# Design review: a nanobody against a DUF222 domain-containing protein

The target was a DUF222 domain-containing protein from Solirubrobacterales; the sequence used may represent a single domain.

Target sequence: MDGLQMTTPGPQHLRALERANRVRLARAELKRRIADGEVSAAEVLLSSPWEASSMAIGDVLMSQRRWGSTRCRKFLAMFRLAETKSVGSLTERQRHALAAQLDAHASIERGACRIDVAPELVSA

Starting nanobody (VHH): QVQLQESGGGLVQPGGSLRLSCAASGRIPDRNVASWFRQAPGKEREFVAVAYSSGGRTFYADSVQGRFTVSRDDAKNTVYLQMNSLKPEDTAVYYCAIRESLPGGRYNSYWGQGTQVTVSS

Predicted complex (target, then binder):
């Protein structure tokens, strides 16, 4: 099937391409917002927004400034979680434990620099 | 702002129990999230338990689930951690923390000075 004509894709094929692109762009934007401090990784893990649900937890964590693979693995080892586990597959207990630990991490590091932008955390 | 003071730590034998208290004083946020953390020498401070507002939900680290119970007495402005079936691995300084939400999606976190728990024969 060469050929190529872009003028003839069916509506279902076009909708699938549009959805895949929307997901990819939303994830890129979420990673940027985490890096810039506009949303906390803790809140992303608690709320599991639609664009994050199938993201690996390691990708969410490493979107934070100063979080490389070593820090991410050390953090996840405390919970015996793999970097590849998806955000959407976390249990409610795991979400709250991870969020509490991330907040403690941030609070301790903020002792040297005050940066704090996060929504209220409530039980999901 | 709020000041937190932990108490109730001490030396206890394996299998024993302790009850930690965290007394809050000063300006205490109305809607807050109370947590316990612990830190053993040479290790990072790690999550133990969280209690959302009085009567709210509680969650525990896997290592203490079923052995520890967090509770709140808002009339006394005190958070408790009942620790049963203590193991040497529970030896640490235990910290109380309270988190409040601020306008604009910001947070403040407040920490106590810690109380030592030592589980040893």
């Amino acid at each position: 099937m060469d050929g190529l004509q872009m003028t003839t894709p069916g509506p279902q094929h076009l909708r699938a391409l549009e959805r895949a692109n929307r997901v990819r762009l939303a994830r890129a934007e979420l990673k940027r917002r985490i890096a810039d401090g506009e949303v906390s990784a803790a809140e992303v893990l608690l709320s599991s927004p639609w664009e994050a649900s199938s993201m690996a937890i390691g990708d969410v964590l490493m979107s934070q400034r100063r979080w490389g693979s070593t820090r991410c693995r050390k953090f996840l080892a405390m919970f015996r979680l793999a970097e590849t586990k998806s955000v959407g597959s976390l249990t409610e207990r795991q979400r709250h434990a991870l969020a509490a630990q991330l907040d403690a991490h941030a609070s301790i590091e903020r002792g040297a620099c005050r940066i704090d932008v996060a929504p209220e955390l409530v039980s999901a | 702002q709020v000041q937190l003071q932990e108490s109730g730590g001490g030396l206890v034998q394996p299998g024993g129990s302790l009850r930690l208290s965290c007394a809050a004083s000063g300006r205490i946020p109305d809607r807050n999230v109370a947590s316990w953390f612990r830190q053993a020498p040479g290790k990072e401070r790690e999550f133990v338990a969280v209690a959302y507002s009085s009567g709210g939900r509680t969650f525990y680290a896997d290592s203490v689930q079923g052995r520890f119970t967090v509770s709140r007495d808002d009339a006394k402005n005190t958070v408790y951690l009942q620790m049963n079936s203590l193991k040497p691995e529970d030896t640490a300084v235990y910290y109380c923390a309270i988190r409040e939400s601020l306008p604009g999606g910001r947070y403040n976190s407040y920490w106590g000075q810690g109380t030592q728990v030592t589980v040893s024969s």

The site was almost entirely helical, centred on the target's stretch from E92 to R110, where small alanines lie among charged and polar residues. Both chains are numbered sequentially, without an antibody numbering scheme. Nothing was tested at the bench, so all structures and changes in binding are computational predictions.

The starting binder leaned heavily on its framework. Its F37, F47 and W111 covered the target's A97, A100 and A104, while its E44 and D62 formed salt bridges with the target's K74 and R93. In CDR2, Y52 and F59 met the target around H96, and R57 paired with target E92. In CDR3, R99 paired with target D103.

## 1. F59Y and Y107H

Together, F59Y in CDR2 and Y107H in CDR3 improved predicted binding over the starting design. Binder F59 had rested against the target's E92, R93 and H96; tyrosine, with its added hydroxyl, packed on and hydrogen-bonded to E92 and H96. Binder Y107 had only grazed target R110, whereas H107 made a backbone hydrogen bond to it. The binder repositioned, and its N108 and S109 gained hydrogen bonds to the target's R110 and S107, respectively. Neither edit could be credited alone, and both entered the current lead.

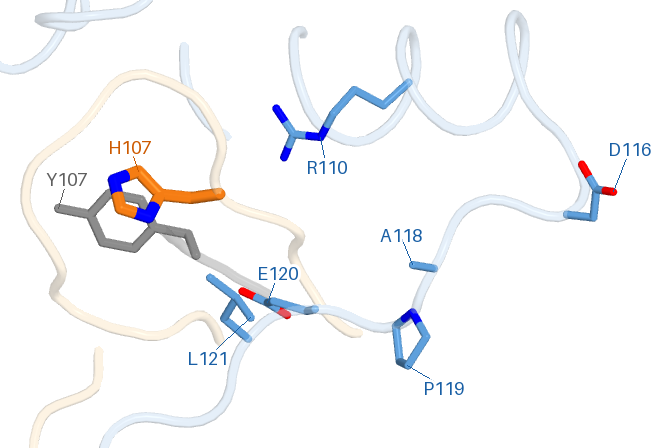
Binder edit Y107H near target R110, D116 and A118 to L121, with the old side chain gray, the new one orange and target residues blue. In every panel, a dashed line is a polar contact in that particular model; the description keeps to bonds found in a majority of the models.

## 2. N108H

With N108H in CDR3, predicted affinity decreased sharply. The asparagine had hydrogen-bonded to target R110, but histidine found no lasting partner. As the pose moved, binder H107 and S109 lost their backbone hydrogen bonds and F37 lost contact with target Q101, although H107 gained packing on target D103. An amide oxygen is a good acceptor for arginine, and the bulkier ring probably could not reproduce its geometry.

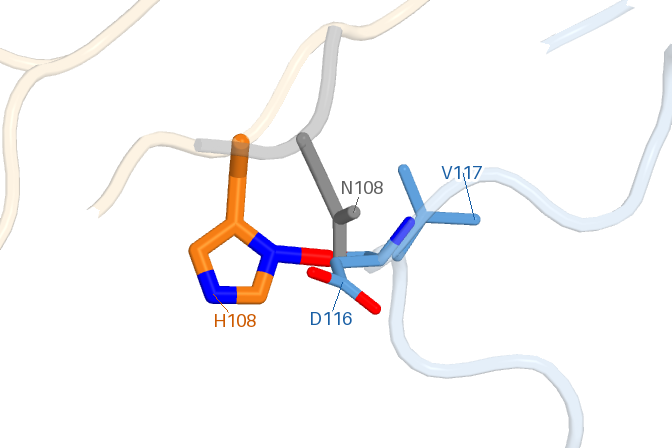
N108H near target D116 and V117, with the old binder superimposed on the new pose.

## 3. N108S

The N108S mutant had reduced predicted binding, though less severely than the histidine version. Serine also failed to hold target R110, the pose changed, and the backbone bonds from binder H107 and S109 disappeared. Bulk alone therefore could not explain both results; asparagine's particular reach and shape seemed to matter. The current lead kept N108.

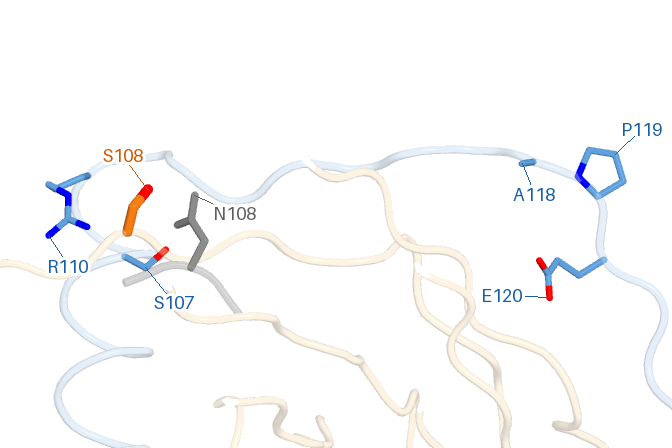
N108S with target S107, R110, A118, P119 and E120.

## 4. R99K

Predicted affinity increased with R99K in CDR3. Lysine, like arginine, packed against target D103 and formed a salt bridge with it, preserving a positive charge opposite the acid. The binder settled differently and lost the hydrogen bonds from its N108 and S109, so the contacts did not explain the gain. This mutant became the current lead.

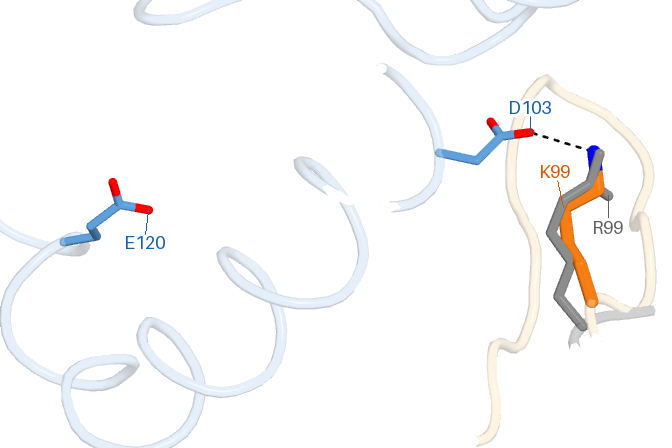
R99K with target D103 and E120.

## 5. Y52F and G104L

Combining Y52F in CDR2 with G104L in CDR3 greatly reduced predicted binding. No reliable complex emerged, leaving the new contacts unknown. Binder Y52 had both packed on and hydrogen-bonded to target H96, and phenylalanine lacks its hydroxyl. Binder G104 had lightly brushed the target's G37, E38 and V39, where leucine might crowd the loop or restrict its backbone. Either edit could have been responsible, and neither was kept.

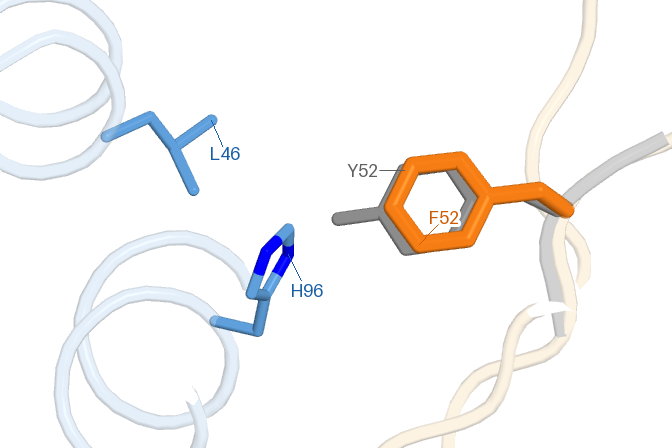
Y52F beside target L46 and H96, with the mutant overlaid on the earlier design's pose.

## 6. Y52P and Y59F

A large decrease in predicted affinity followed the CDR2 edits Y52P and Y59F. Proline, with neither an aromatic ring nor a hydroxyl, scarcely reached target H96, and the pose shifted. Binder F59 packed on the target's E92, R93 and H96 but gave up tyrosine's hydrogen bond to E92. The loss at position 52 looked more serious, although this mutant could not separate the two. Both were dropped.

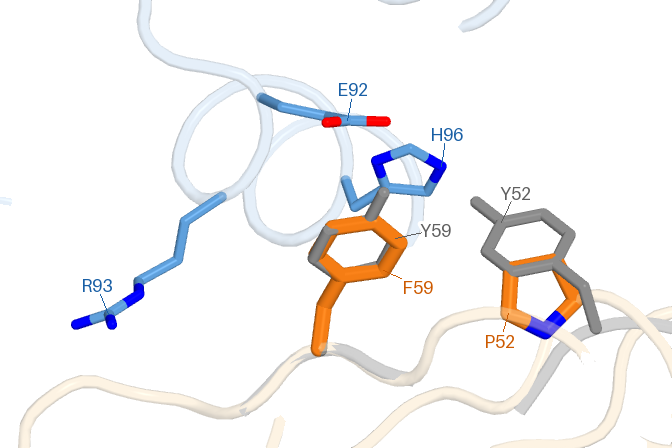
Y59F and Y52P against target E92, R93 and H96, with the old binder superimposed on the new pose.

## 7. Y59G and G104I

Predicted binding was much reduced by Y59G with G104I, and the mutant could not be placed on the target with confidence. Glycine removed the ring that had covered target E92 and H96, along with the bond to E92. Isoleucine put a branched side chain where CDR3 had passed close to target residues 37 to 39. Lost packing and a strained loop were both plausible causes, and the current lead stood.

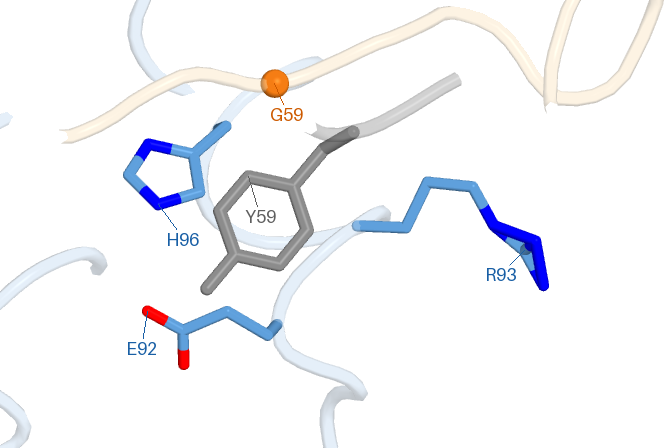
Y59G with target E92, R93 and H96.

## 8. Y59F

On its own, Y59F left predicted binding essentially unchanged. The hydrogen bond to target E92 went, but the ring still lay against E92 and H96 and now also met R93. The hydroxyl thus appeared dispensable in this background, which pointed to Y52P as the main cause of the decrease in mutant 6. The current lead retained Y59.

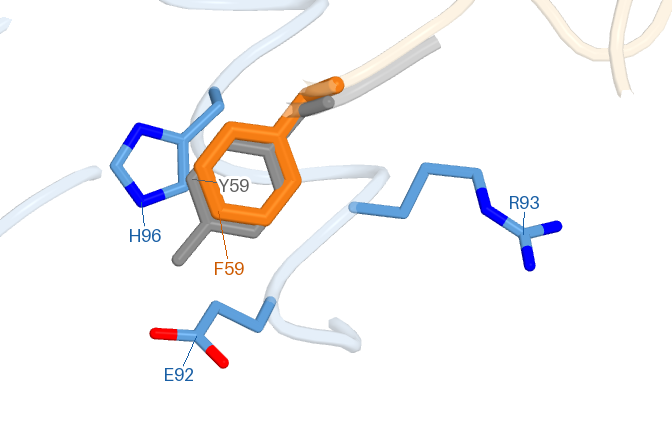
Y59F against target E92, R93 and H96.

## 9. L102N

The CDR3 edit L102N made no appreciable difference to predicted affinity. Neither leucine nor asparagine held a persistent target contact, which may explain why swapping a hydrophobic side chain for a polar one was tolerated. The pose moved and binder E44 lost a hydrogen bond to target H105, at no evident cost. The edit was not carried forward.

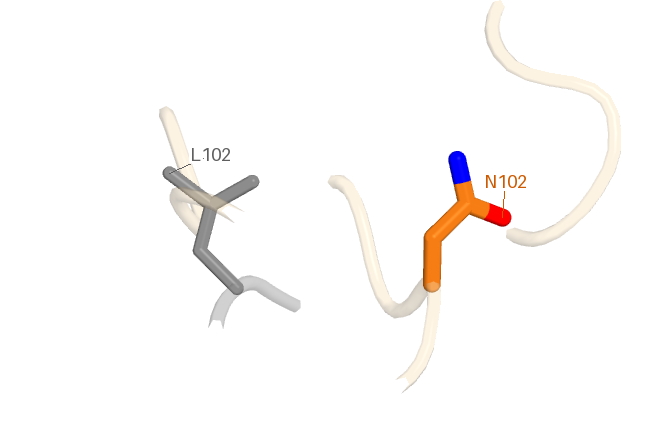
L102N, with the old binder superimposed on the new pose and no target residue near enough to show.

## 10. Y52I and H107Y

For the mutant carrying Y52I and H107Y, predicted affinity decreased steeply. No dependable pose was found. Isoleucine could offer target H96 neither a flat ring nor a side-chain hydrogen bond. Binder H107 had packed on target D103 and made a backbone bond to target R110, and the larger tyrosine may have disturbed that fit. Since the starting design had bound in the model with Y107, suspicion fell more on Y52I, but neither edit was isolated or kept.

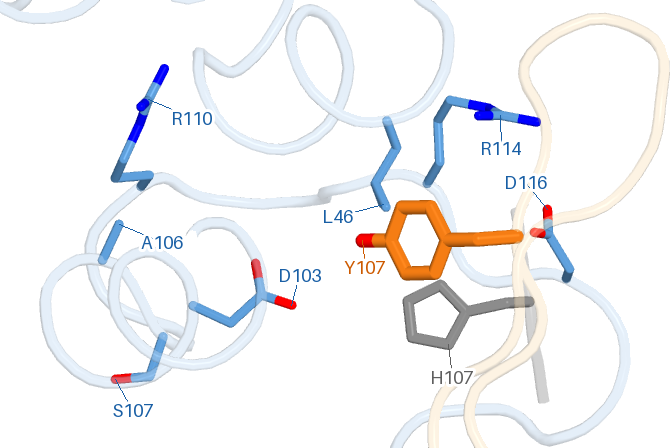
H107Y among target L46, D103, A106, S107, R110, R114 and D116.

## 11. S101G

S101G in CDR3 improved predicted binding. Neither serine nor glycine made a sustained target contact, but the pose adjusted and the neighbouring residues engaged. Binder P103 packed on target L46, and binder G104 formed backbone hydrogen bonds to the target's S40 and D103. Glycine permits backbone angles that other residues disfavor, which probably let the loop settle against the target. The edit joined the current lead.

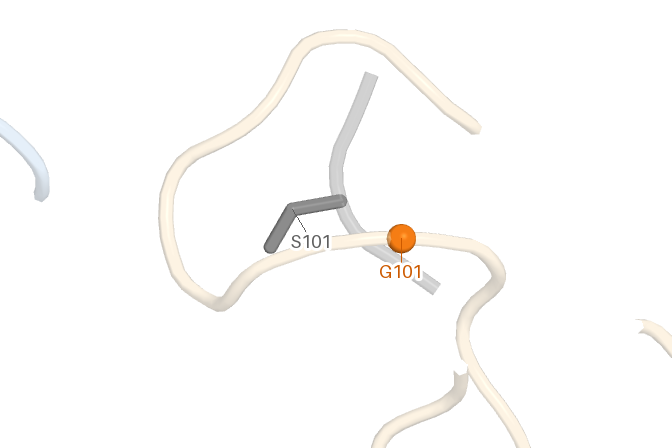
S101G, with no target residue close enough to be drawn.

## 12. Y52L and N108L

Pairing Y52L with N108L reduced predicted binding drastically and yielded no trustworthy complex. In the current lead, binder N108 was again hydrogen-bonded to target R110 and also packed against it, while binder Y52 held target H96. Leucine's side chain can form neither hydrogen bond. Two polar anchors were removed at once, so their shares of the loss were unclear, and both edits were discarded.

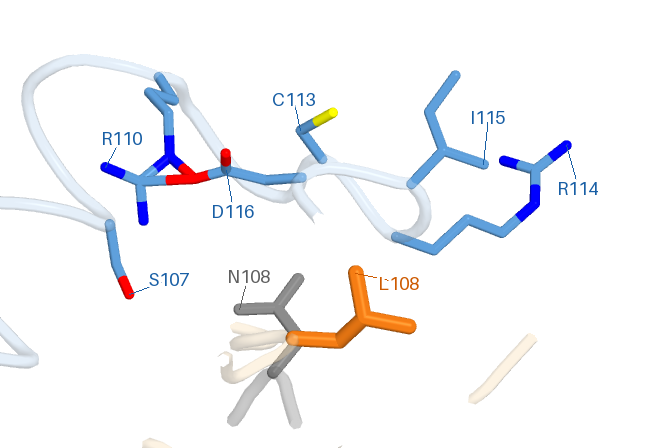
N108L with target S107, R110 and C113 to D116.

## 13. G105T

Predicted binding was about the same after G105T in CDR3. Glycine had made only glancing contact with target D103; threonine did likewise and also brushed target E43. Binder S109 lost its backbone bond to target S107. There seemed to be room for a small side chain but little for it to grip, so G105 stayed.

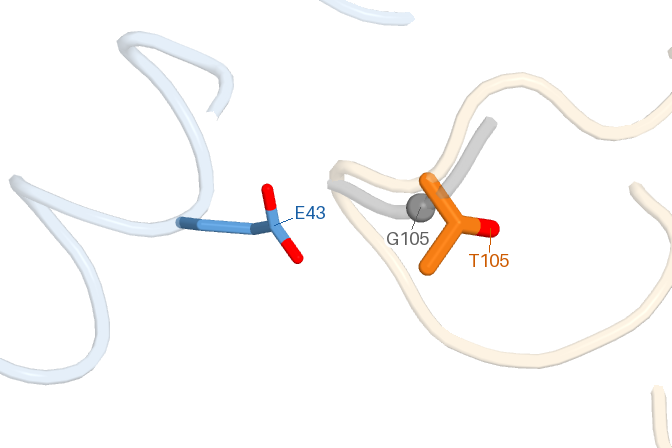
G105T beside target E43.

## 14. Y52L

Y52L alone caused a large decrease in predicted affinity. With tyrosine's packing and hydrogen bond to target H96 taken away, no convincing pose remained. This edit was therefore sufficient to account for the result of mutant 12. Every replacement of Y52 had accompanied a heavy loss, suggesting that H96 needs both ring and hydroxyl, although the hydroxyl's role was never tested alone. Y52 was retained.

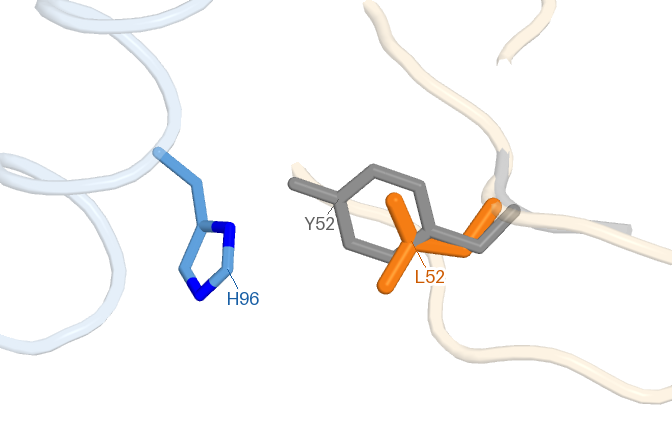
Y52L beside target H96, with the mutant overlaid on the earlier design's pose.

## 15. Y59I and G104R

The edits Y59I and G104R left predicted binding far below that of the current lead. Binder Y59 had by then been packing across target E92, R93 and H96 without a hydrogen bond; isoleucine reached only H96. Binder R104 lost glycine's backbone bonds to target S40 and D103 and merely skimmed target E43, forming no salt bridge. The pose shifted, and binder N108 and S109 lost their hydrogen bonds too. Either edit may have driven the loss, and neither was adopted.

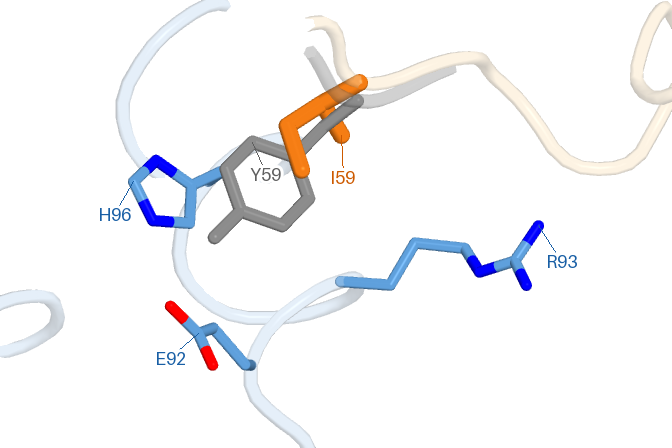
Y59I against target E92, R93 and H96.

## The final design and what the target wants

The best design was mutant 11, carrying F59Y, R99K, S101G and Y107H. Its modelled interface was confident, and its predicted binding was greatly improved over the start.

Final sequence: QVQLQESGGGLVQPGGSLRLSCAASGRIPDRNVASWFRQAPGKEREFVAVAYSSGGRTYYADSVQGRFTVSRDDAKNTVYLQMNSLKPEDTAVYYCAIKEGLPGGRHNSYWGQGTQVTVSS

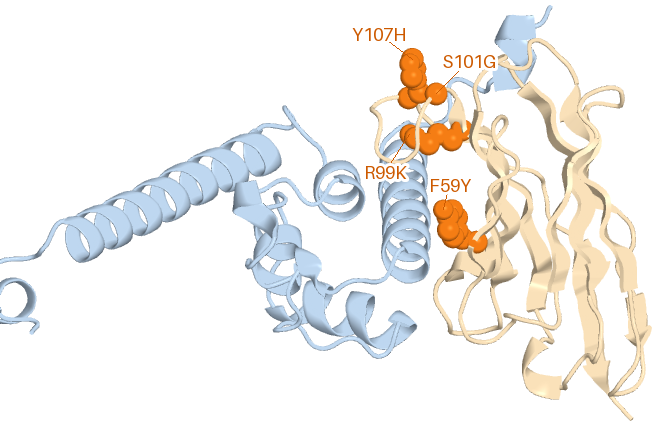
The final complex, with the target pale blue, the binder pale orange and side chains that differ from the start as orange spheres.

The predictions favored a binder with aromatic framework residues F37, F47 and W111 over the target's alanine patch, R45 against target Q101 and I108, and acidic E44 and D62 opposite target K74 and R93. These contacts were present at both start and finish, but the positions were never edited.

In CDR2, the clearest preference was for tyrosine at 52, facing target H96. Position 59 accepted either tyrosine or phenylalanine across target E92, R93 and H96.

In CDR3, the predictions favored glycine at 101 and asparagine at 108, facing target R110. Lysine was preferred to arginine at 99, though it finished packing on target D103 without the salt bridge. H107 was carried forward, but its benefit was never isolated. Positions 102 and 105 tolerated the polar replacements tried.

The edits to avoid, by these predictions, were replacements of Y52 or N108. Non-aromatic residues at 59 and bulky ones in place of G104 also fared poorly, though only ever in paired edits.